The target is ribosomal RNA small subunit methyltransferase D from Gammaproteobacteria, and the binder is a 64-residue minibinder.

Target sequence: MLKNQVRLIGGKWRGRKLPFLDVPHLRPTSDRIRETLFNWLTPIVSQITCLDLFAGSGALGFEALSRGAKSVDFVDLSQAAIDQLRKNGERLQAESAQFFCEAALNFLQKATITFDIIFLDPPFQENLINDCLRLIFTRQLLNPQGLIYIEEPHSRTLSLPYAGWVIKKAKQAGNVKYYLIENRGTNA
Starting binder sequence: MKLTKKQKDDMKVELVSVLTEIKNKIVKKLEKKLGGDEEAKKEVREIGHIILKAASKEVMELLA

Here is the predicted structure of the unmutated complex.
């Protein structure tokens, strides 16, 4: 019996609890941070295409679907995590969820679609955020006016040398910094 | 090949940044000519994005 659960906060699945496996490096974003993030996203979350690039428990991706996202691609290196995500998707009848067991950089290198929101919440390891951002930018995987959510240790400094990308929101909660980055496009 | 992986990665970012800036400038000029026609402006922005994505793909392939 799985003992770890994450609760969906809003949308059509509000209150549903999703089990997740206790695997190395898996830690769901706290309810407080998720509530703040999705308050920021409320104006745009309906009918958008999302990527949950380090899906883990799926808290971010399933919250987006619950709130009306058109689709979510869930990516995680752990097969056990992906297997649980598929079961949760089946429980929710989440027809617009797709699941990929692979490394984030491999997924970004192969991606054939673009995204309106990308969730970037890797394990706190070196250089994964920067490598992902570089590929997202150079392959133009973020649609105009699209957003990237980034979660990182408070000790790191975010560098954004990417034309047209701006920090729209930034906040700190304990030892975690989180950002919302916008691809501002021509009207920025 | 004379370029290192780091040099290629840096060059990819620089080239795609310049292409993005050029695309934005051109789209802005075209939007001014369209006045208040918001549907036409949306189409111009979409075309610009498609062109930028195609040019960026060529940069990635040439510097693979």
């Amino acid at each position: 019996m799985l003992k770890n659960q994450v609760r969906l906060i809003g949308g059509k699945w509000r209150g549903r609890k999703l089990p997740f496996l206790d695997v190395p490096h898996l830690r769901p974003t706290s309810d407080r941070i998720r509530e703040t993030l999705f308050n920021w996203l409320t104006p745009i979350v309906s009918q958008i295409t999302c990527l949950d690039l380090f899906a883990g428990s799926g808290a971010l991706g399933f919250e987006a679907l619950s709130r009306g996202a058109k689709s979510v691609d869930f990516v995680d290196l752990s097969q056990a995590a992906i297997d649980q995500l598929r079961k949760n998707g089946e429980r929710l009848q989440a027809e617009s969820a797709q699941f990929f067991c692979e490394a984030a950089l491999n997924f970004l290198q192969k991606a054939t679609i673009t995204f309106d929101i990308i969730f970037l919440d890797p394990p706190f390891q070196e250089n994964l955020i920067n490598d992902c951002l570089r590929l997202i930018f150079t392959r133009q995987l973020l649609n105009p006016q699209g957003l990237i959510y980034i979660e990182e240790p408070h000790s790191r400094t975010l560098s954004l040398p990417y034309a047209g990308w701006v920090i729209k929101k930034a906040k700190q909660a304990g030892n975690v910094k989180y950002y919302l980055i916008e691809n501002r496009g021509t009207n920025a | 090949m004379k370029l290192t992986k780091k040099q290629k990665d840096d060059m990819k970012v620089e080239l795609v940044s310049v292409l993005t800036e050029i695309k934005n400038k051109i789209v802005k000029k075209l939007e001014k000519k369209l006045g208040g026609d918001e549907e036409a402006k949306k189409e111009v922005r979409e075309i610009g994005h498609i062109i930028l994505k195609a040019a960026s793909k060529e940069v990635m392939e040439l510097l693979a």

Every structure, contact and binding outcome described here was computed; none was measured in a laboratory.

The first step made three substitutions in the binder: K12E and E21D in helix 1, and L52I in helix 2. Together they were predicted to bind far worse, so the starting design remained the parent sequence. There, K12 had rested against the target's T138, E21 against A163 and L52 against Q140. With the substitutions, the model found no dependable placement for the binder. Aspartate is shorter than glutamate, so D21 may have reached A163 less well, but the three effects cannot be separated.

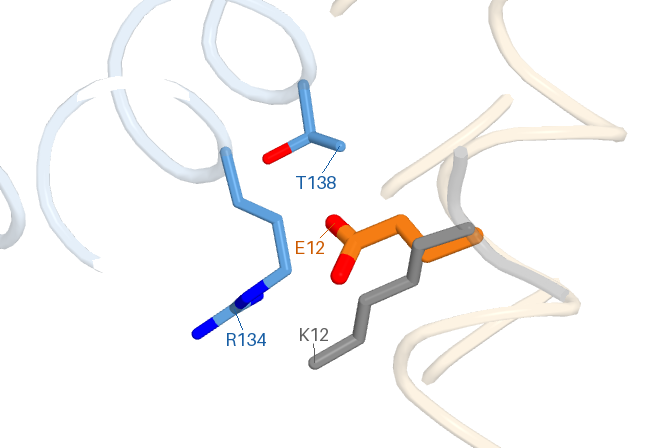
K12E on the binder, with the old side chain in gray, the new one in orange and the target's R134 and T138 in blue. Dashes in these pictures mark polar contacts in a single prediction; the discussion ignores those that don't recur across predictions.

Step 2 combined V13L, V16L and E21Y, all in helix 1. Predicted affinity fell sharply, and the parent sequence stayed as it was. V13 had sat against the target's R134 and Y162, while V16 had filled a spot beside F137 and T138. Leucine is as greasy as valine but larger, so crowding is a plausible cause. E21Y, which replaced a charged side chain with a bulky aromatic one, could equally have contributed.

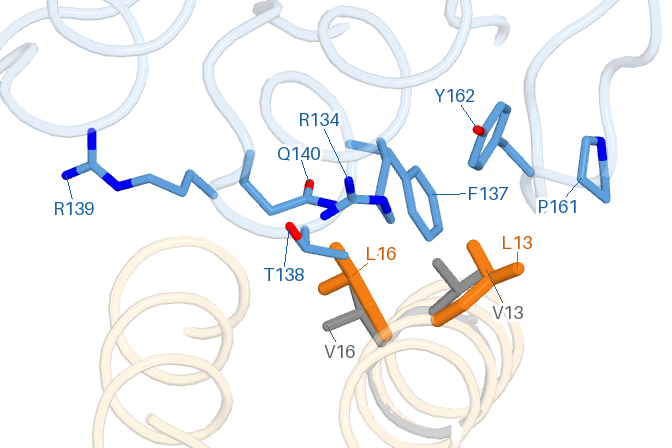
V13L and V16L on the binder, near the target's R134, F137, T138 and Y162.

The third step brought in K5L, V16F and M60K. This set was computed to be strongly unfavorable and was dropped. K5 had been close to the target's R134, a pairing of like charges, so removing its charge might have been expected to help. Any such benefit did not show. The other two positions both bordered T138: V16F put a much larger ring there, and M60K swapped a neutral side chain for a charged one. The added bulk at 16 may have been hard to fit, though no single substitution can be blamed.

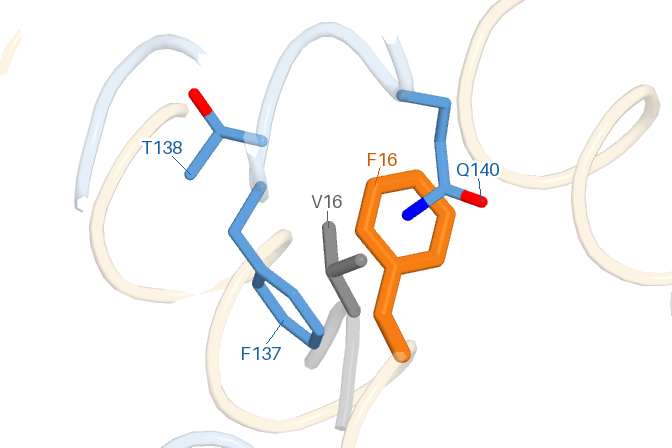
V16F on the binder, with the target's F137, T138 and Q140.

Step 4 tested one substitution, N24D, toward the end of helix 1. It was predicted to be advantageous, by a clear margin, and became part of the parent sequence. N24 had only rested against T186, in a loop near the end of the target chain. D24 kept that contact and added hydrogen bonds to both the side chain and the backbone of T186. Asparagine and aspartate are nearly the same size, so the negative charge probably strengthened the polar contact. The gain came even though nearby V27 lost its own contact with T186.

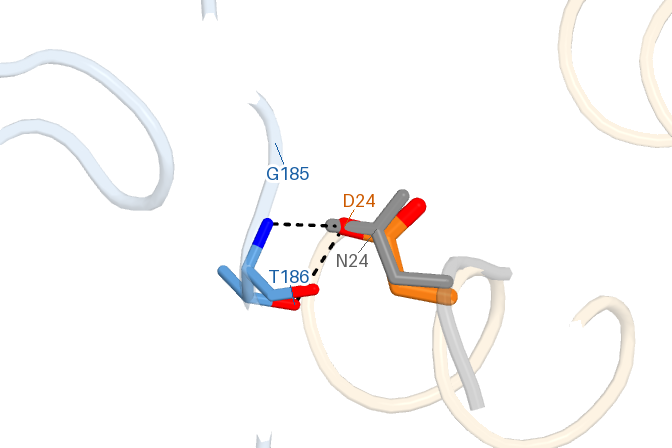
N24D on the binder, beside the target's G185 and T186.

Next came H49R and L52F, a pair in helix 2. The double variant was predicted to bind much worse, and the parent sequence was kept. H49 had been in contact with the target's P144, and L52 with Q140. Both replacements are larger, which may have made this side of the interface hard to close, but the pair does not show which one mattered more.

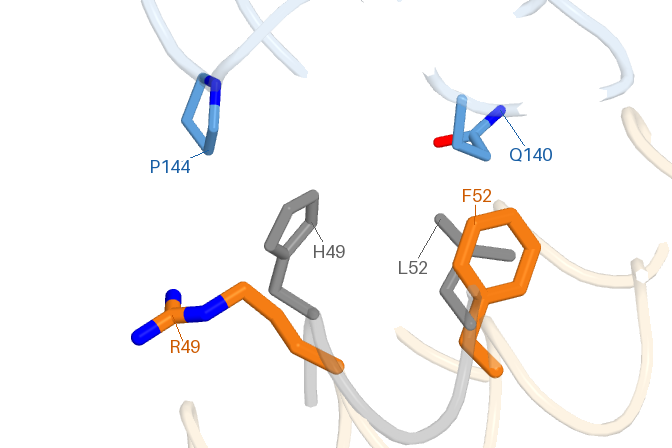
L52F and H49R on the binder, with the target's Q140 and P144.

Step 6 joined V16A to K25L, both in helix 1. The combination was predicted to be severely damaging and was not carried forward. Alanine is smaller than valine, so A16 probably left part of the space beside F137 and T138 unfilled. K25 had no steady contact with the target, so the interface offers no explanation for any effect of K25L.

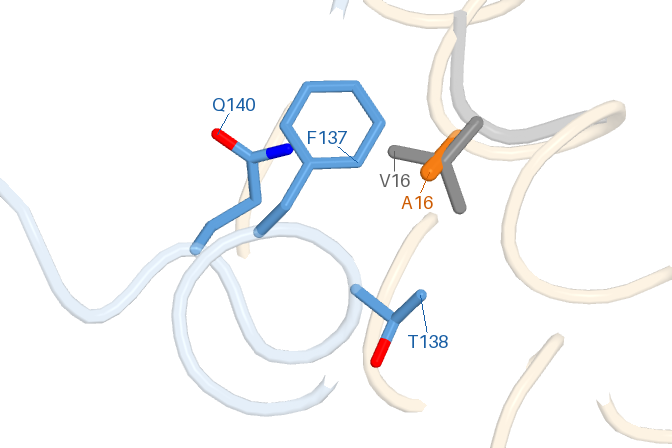
V16A on the binder, facing the target's F137, T138 and Q140.

In step 7 the substitutions were K12Y, V16L and M60Q. Predicted affinity dropped by a large amount, leaving the parent sequence unchanged. All three positions had touched T138 on the target, so one small area was altered from three directions at once. K12Y and V16L both added bulk there, a likely source of strain. What M60Q did by itself could not be read from this step, since the model gave no reliable pose.

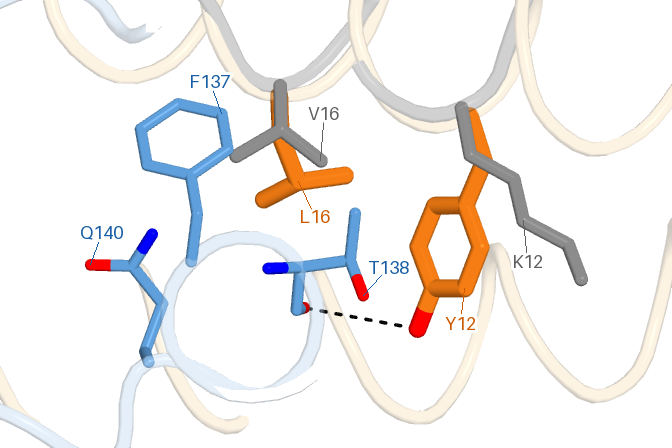
V16L and K12Y on the binder, around the target's F137, T138 and Q140.

Step 8 paired T20N in helix 1 with M60Q in helix 2. The pair was computed to be highly unfavorable, and neither substitution was kept. This time the contacts could be examined. Q60 looked well placed, with hydrogen bonds to the side chain and backbone of T138 and contact with R139. N20, by contrast, had only loose contacts with F137, Q140, A163 and T186, where T20 had sat firmly against A163. The larger, more polar asparagine may have suited that spot poorly, but the contacts do not fully account for so large a loss.

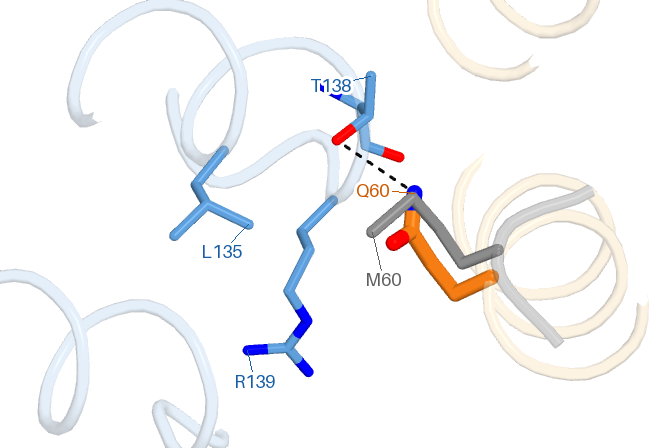
M60Q on the binder, near the target's L135, T138 and R139.

The ninth step changed one residue, L52R, in helix 2. It was predicted to be very damaging on its own, and the parent sequence kept L52. The leucine had lain against the target's Q140. Arginine is longer and carries a positive charge, and either feature could have upset a place that had held a compact, greasy side chain.

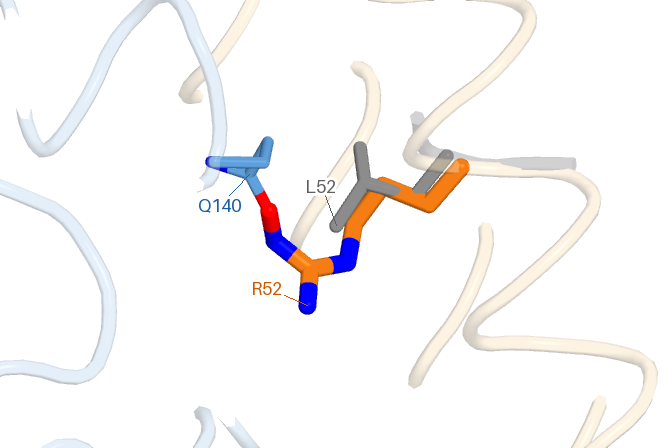
L52R on the binder, with the target's Q140.

Step 10 introduced S17E and E21K in helix 1. Together they were predicted to bind far worse, so both were discarded. In the parent sequence, S17 touched F137 and its side chain made a hydrogen bond to the backbone of A163, while E21 had only slight contact with A163 and T186. The longer, charged E17 probably could not take the place of the small serine, although the charge reversal at 21 may have mattered too.

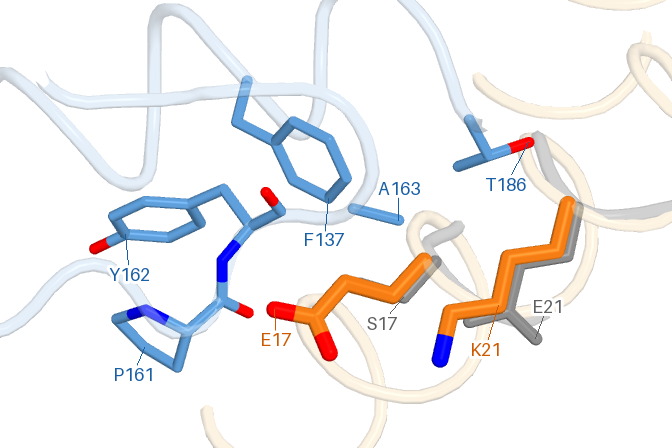
S17E and E21K on the binder, near the target's F137, A163 and T186.

Step 11 tried S17N together with K53R. The double variant was predicted to bind better, a clear improvement, and both substitutions entered the parent sequence. N17 kept the hydrogen bond to the backbone of A163, added one to the backbone of P161, and touched both F137 and A163. In helix 2, R53 settled against T114, which K53 had met only loosely. V13 gave up a contact with F137. Asparagine's larger polar side chain likely helped it reach both backbone sites, but the step does not divide the credit between 17 and 53.

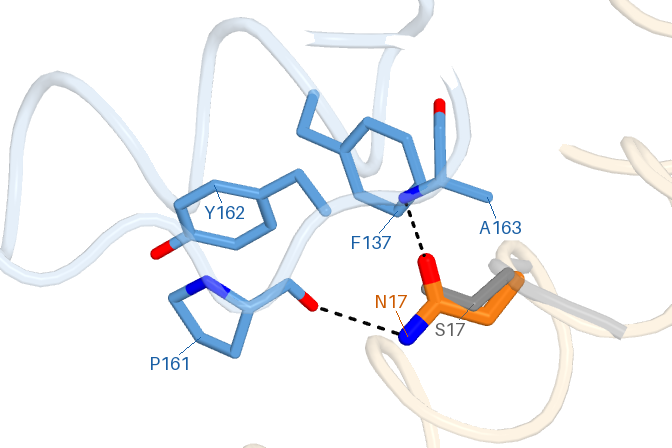
S17N on the binder, with the target's F137, P161 and A163.

Step 12 put K5R, D24S and M60F into the new parent sequence. The outcome was a steep fall in predicted affinity, and all three were rejected. S24 had no steady contact with the target, so the hydrogen bonds D24 had made to T186 were gone. F60 moved from T138 and R139 to Q140, V16 lost its contact with T138, and R5 found no lasting partner. Serine is shorter than aspartate and uncharged, which fits the loss at T186, but damage appeared in several places at once.

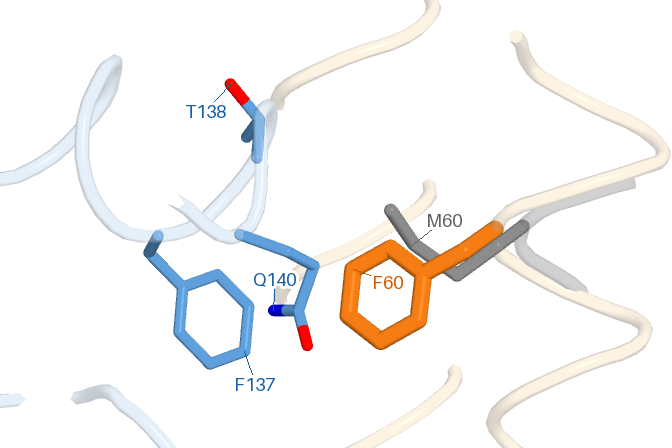
M60F on the binder, with the target's F137, T138 and Q140.

Step 13 combined V16F in helix 1 with S56H in helix 2. This pair was predicted to be badly damaging, and the parent sequence did not change. S56 had only brushed T138 and Q140, whereas V16 was firmly in place against F137 and T138. Both substitutions added a bulky ring near T138, so crowding is again a reasonable suspicion, without showing which ring was responsible.

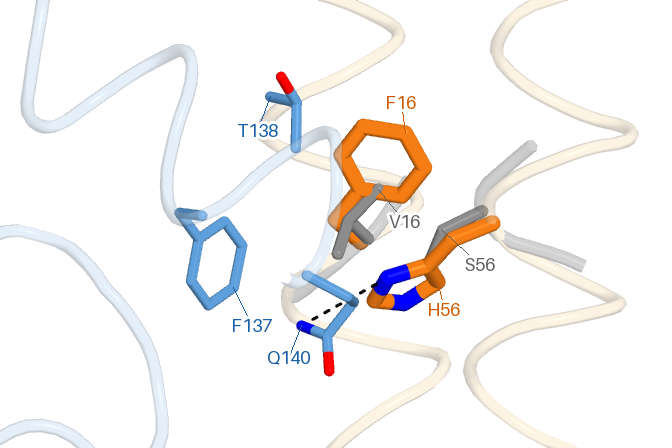
V16F and S56H on the binder, near the target's F137, T138 and Q140.

In step 14 the only substitution was D24P. It was predicted to bind worse, a plain loss but not among the steepest, and D24 was retained. P24 still touched T186 and also reached N187 and A188. What vanished were the hydrogen bonds to T186, which proline's nonpolar side chain cannot make. More neighbors evidently did not make up for them in the prediction.

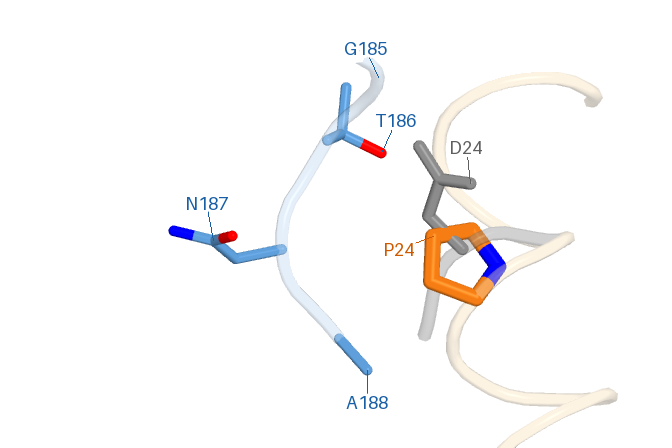
D24P on the binder, with the target's T186, N187 and A188.

Step 15 altered three helix 2 positions with H49N, L52Q and R53E. The set was computed to be very unfavorable and went no further. In the parent sequence, these residues had rested against P144, Q140 and T114 of the target, respectively. L52Q replaced a greasy side chain with a polar one, and R53E reversed a charge. Losing the greasy contact at 52 may have been costly, but the three changes cannot be told apart.

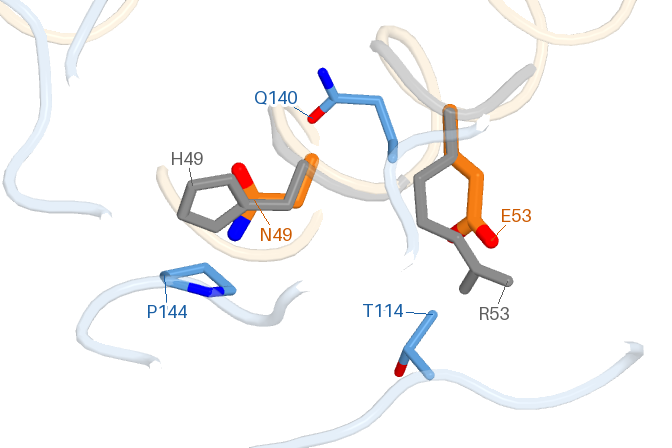
H49N and R53E on the binder, beside the target's T114, Q140 and P144.

Step 16 also worked along helix 2, with H49Q, S56A and M60Q. Predicted affinity rose clearly, and all three substitutions joined the parent sequence. Q49 kept the contact with P144, and A56, like S56, only skimmed T138 and Q140. The visible change was at 60, where glutamine gained hydrogen bonds to the side chain and backbone of T138 while still touching T138 and R139. Its polar side chain, unlike methionine's, is well suited to such bonds, so it probably contributed, though it was not tested alone.

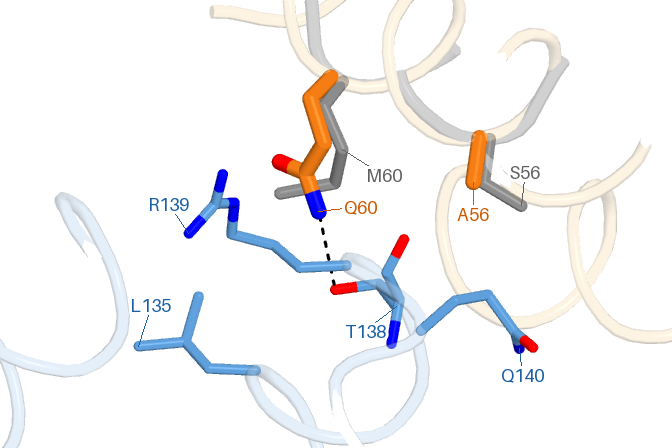
M60Q and S56A on the binder, with the target's T138, R139 and Q140.

Step 17 made two helix 1 substitutions, V16H and N17W. Together they were predicted to bind far worse, and the parent sequence stood. V16 had been touching F137, T138 and Q140, and N17 had held its hydrogen bonds to the backbone of P161 and A163. Tryptophan is much larger than asparagine and could hardly have reproduced that compact polar arrangement, while histidine put a polar ring where a small greasy side chain had been.

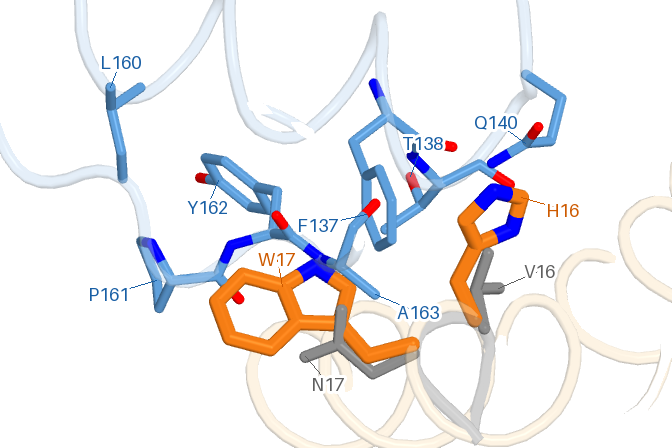
N17W and V16H on the binder, near the target's F137, T138, P161 and A163.

The best design overall was therefore the parent sequence left by step 16, carrying S17N, N24D, H49Q, K53R, S56A and M60Q. It was predicted to bind far better than the starting design.

Final binder sequence: MKLTKKQKDDMKVELVNVLTEIKDKIVKKLEKKLGGDEEAKKEVREIGQIILRAAAKEVQELLA

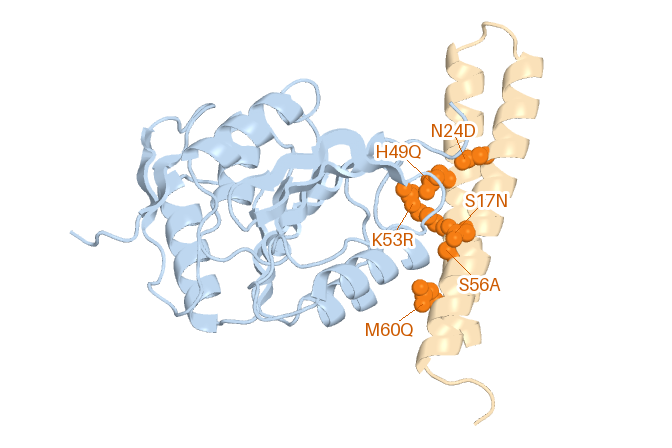
The whole final complex, with the target in pale blue, the binder in pale orange and the side chains that differ from the start as orange spheres.

What this target seems to want is a snug, greasy center with well-placed polar contacts around it. At the center, the predictions favor valine at binder position 16, against F137, T138 and Q140. Alanine, leucine, phenylalanine and histidine all appeared there in much worse designs, though always with other substitutions. Leucine at 52, facing Q140, has firmer support: arginine failed there alone, and isoleucine, phenylalanine and glutamine failed in combinations.

Around that center, position 24 calls for a side chain that can hydrogen-bond to T186. Aspartate is the best-supported choice, since it beat asparagine and proline in single-substitution comparisons. Asparagine at 17, bonding to the backbone of P161 and A163, and glutamine at 60, bonding to T138, are also favored, but each succeeded alongside other changes, and glutamine at 60 also appeared in designs that did poorly. Arginine at 53, against T114, and glutamine at 49, against P144, are compatible with the best design, without proof that either helps by itself.

At the edge of the interface, D9 pairs its negative charge with R134 in a salt bridge. It was never varied, so keeping it is sensible rather than tested. The predictions advise against bulky or charged replacements at 16 and 52, against giving up the hydrogen bonds at 24, and against changing several contact residues at once when the aim is to learn which one matters.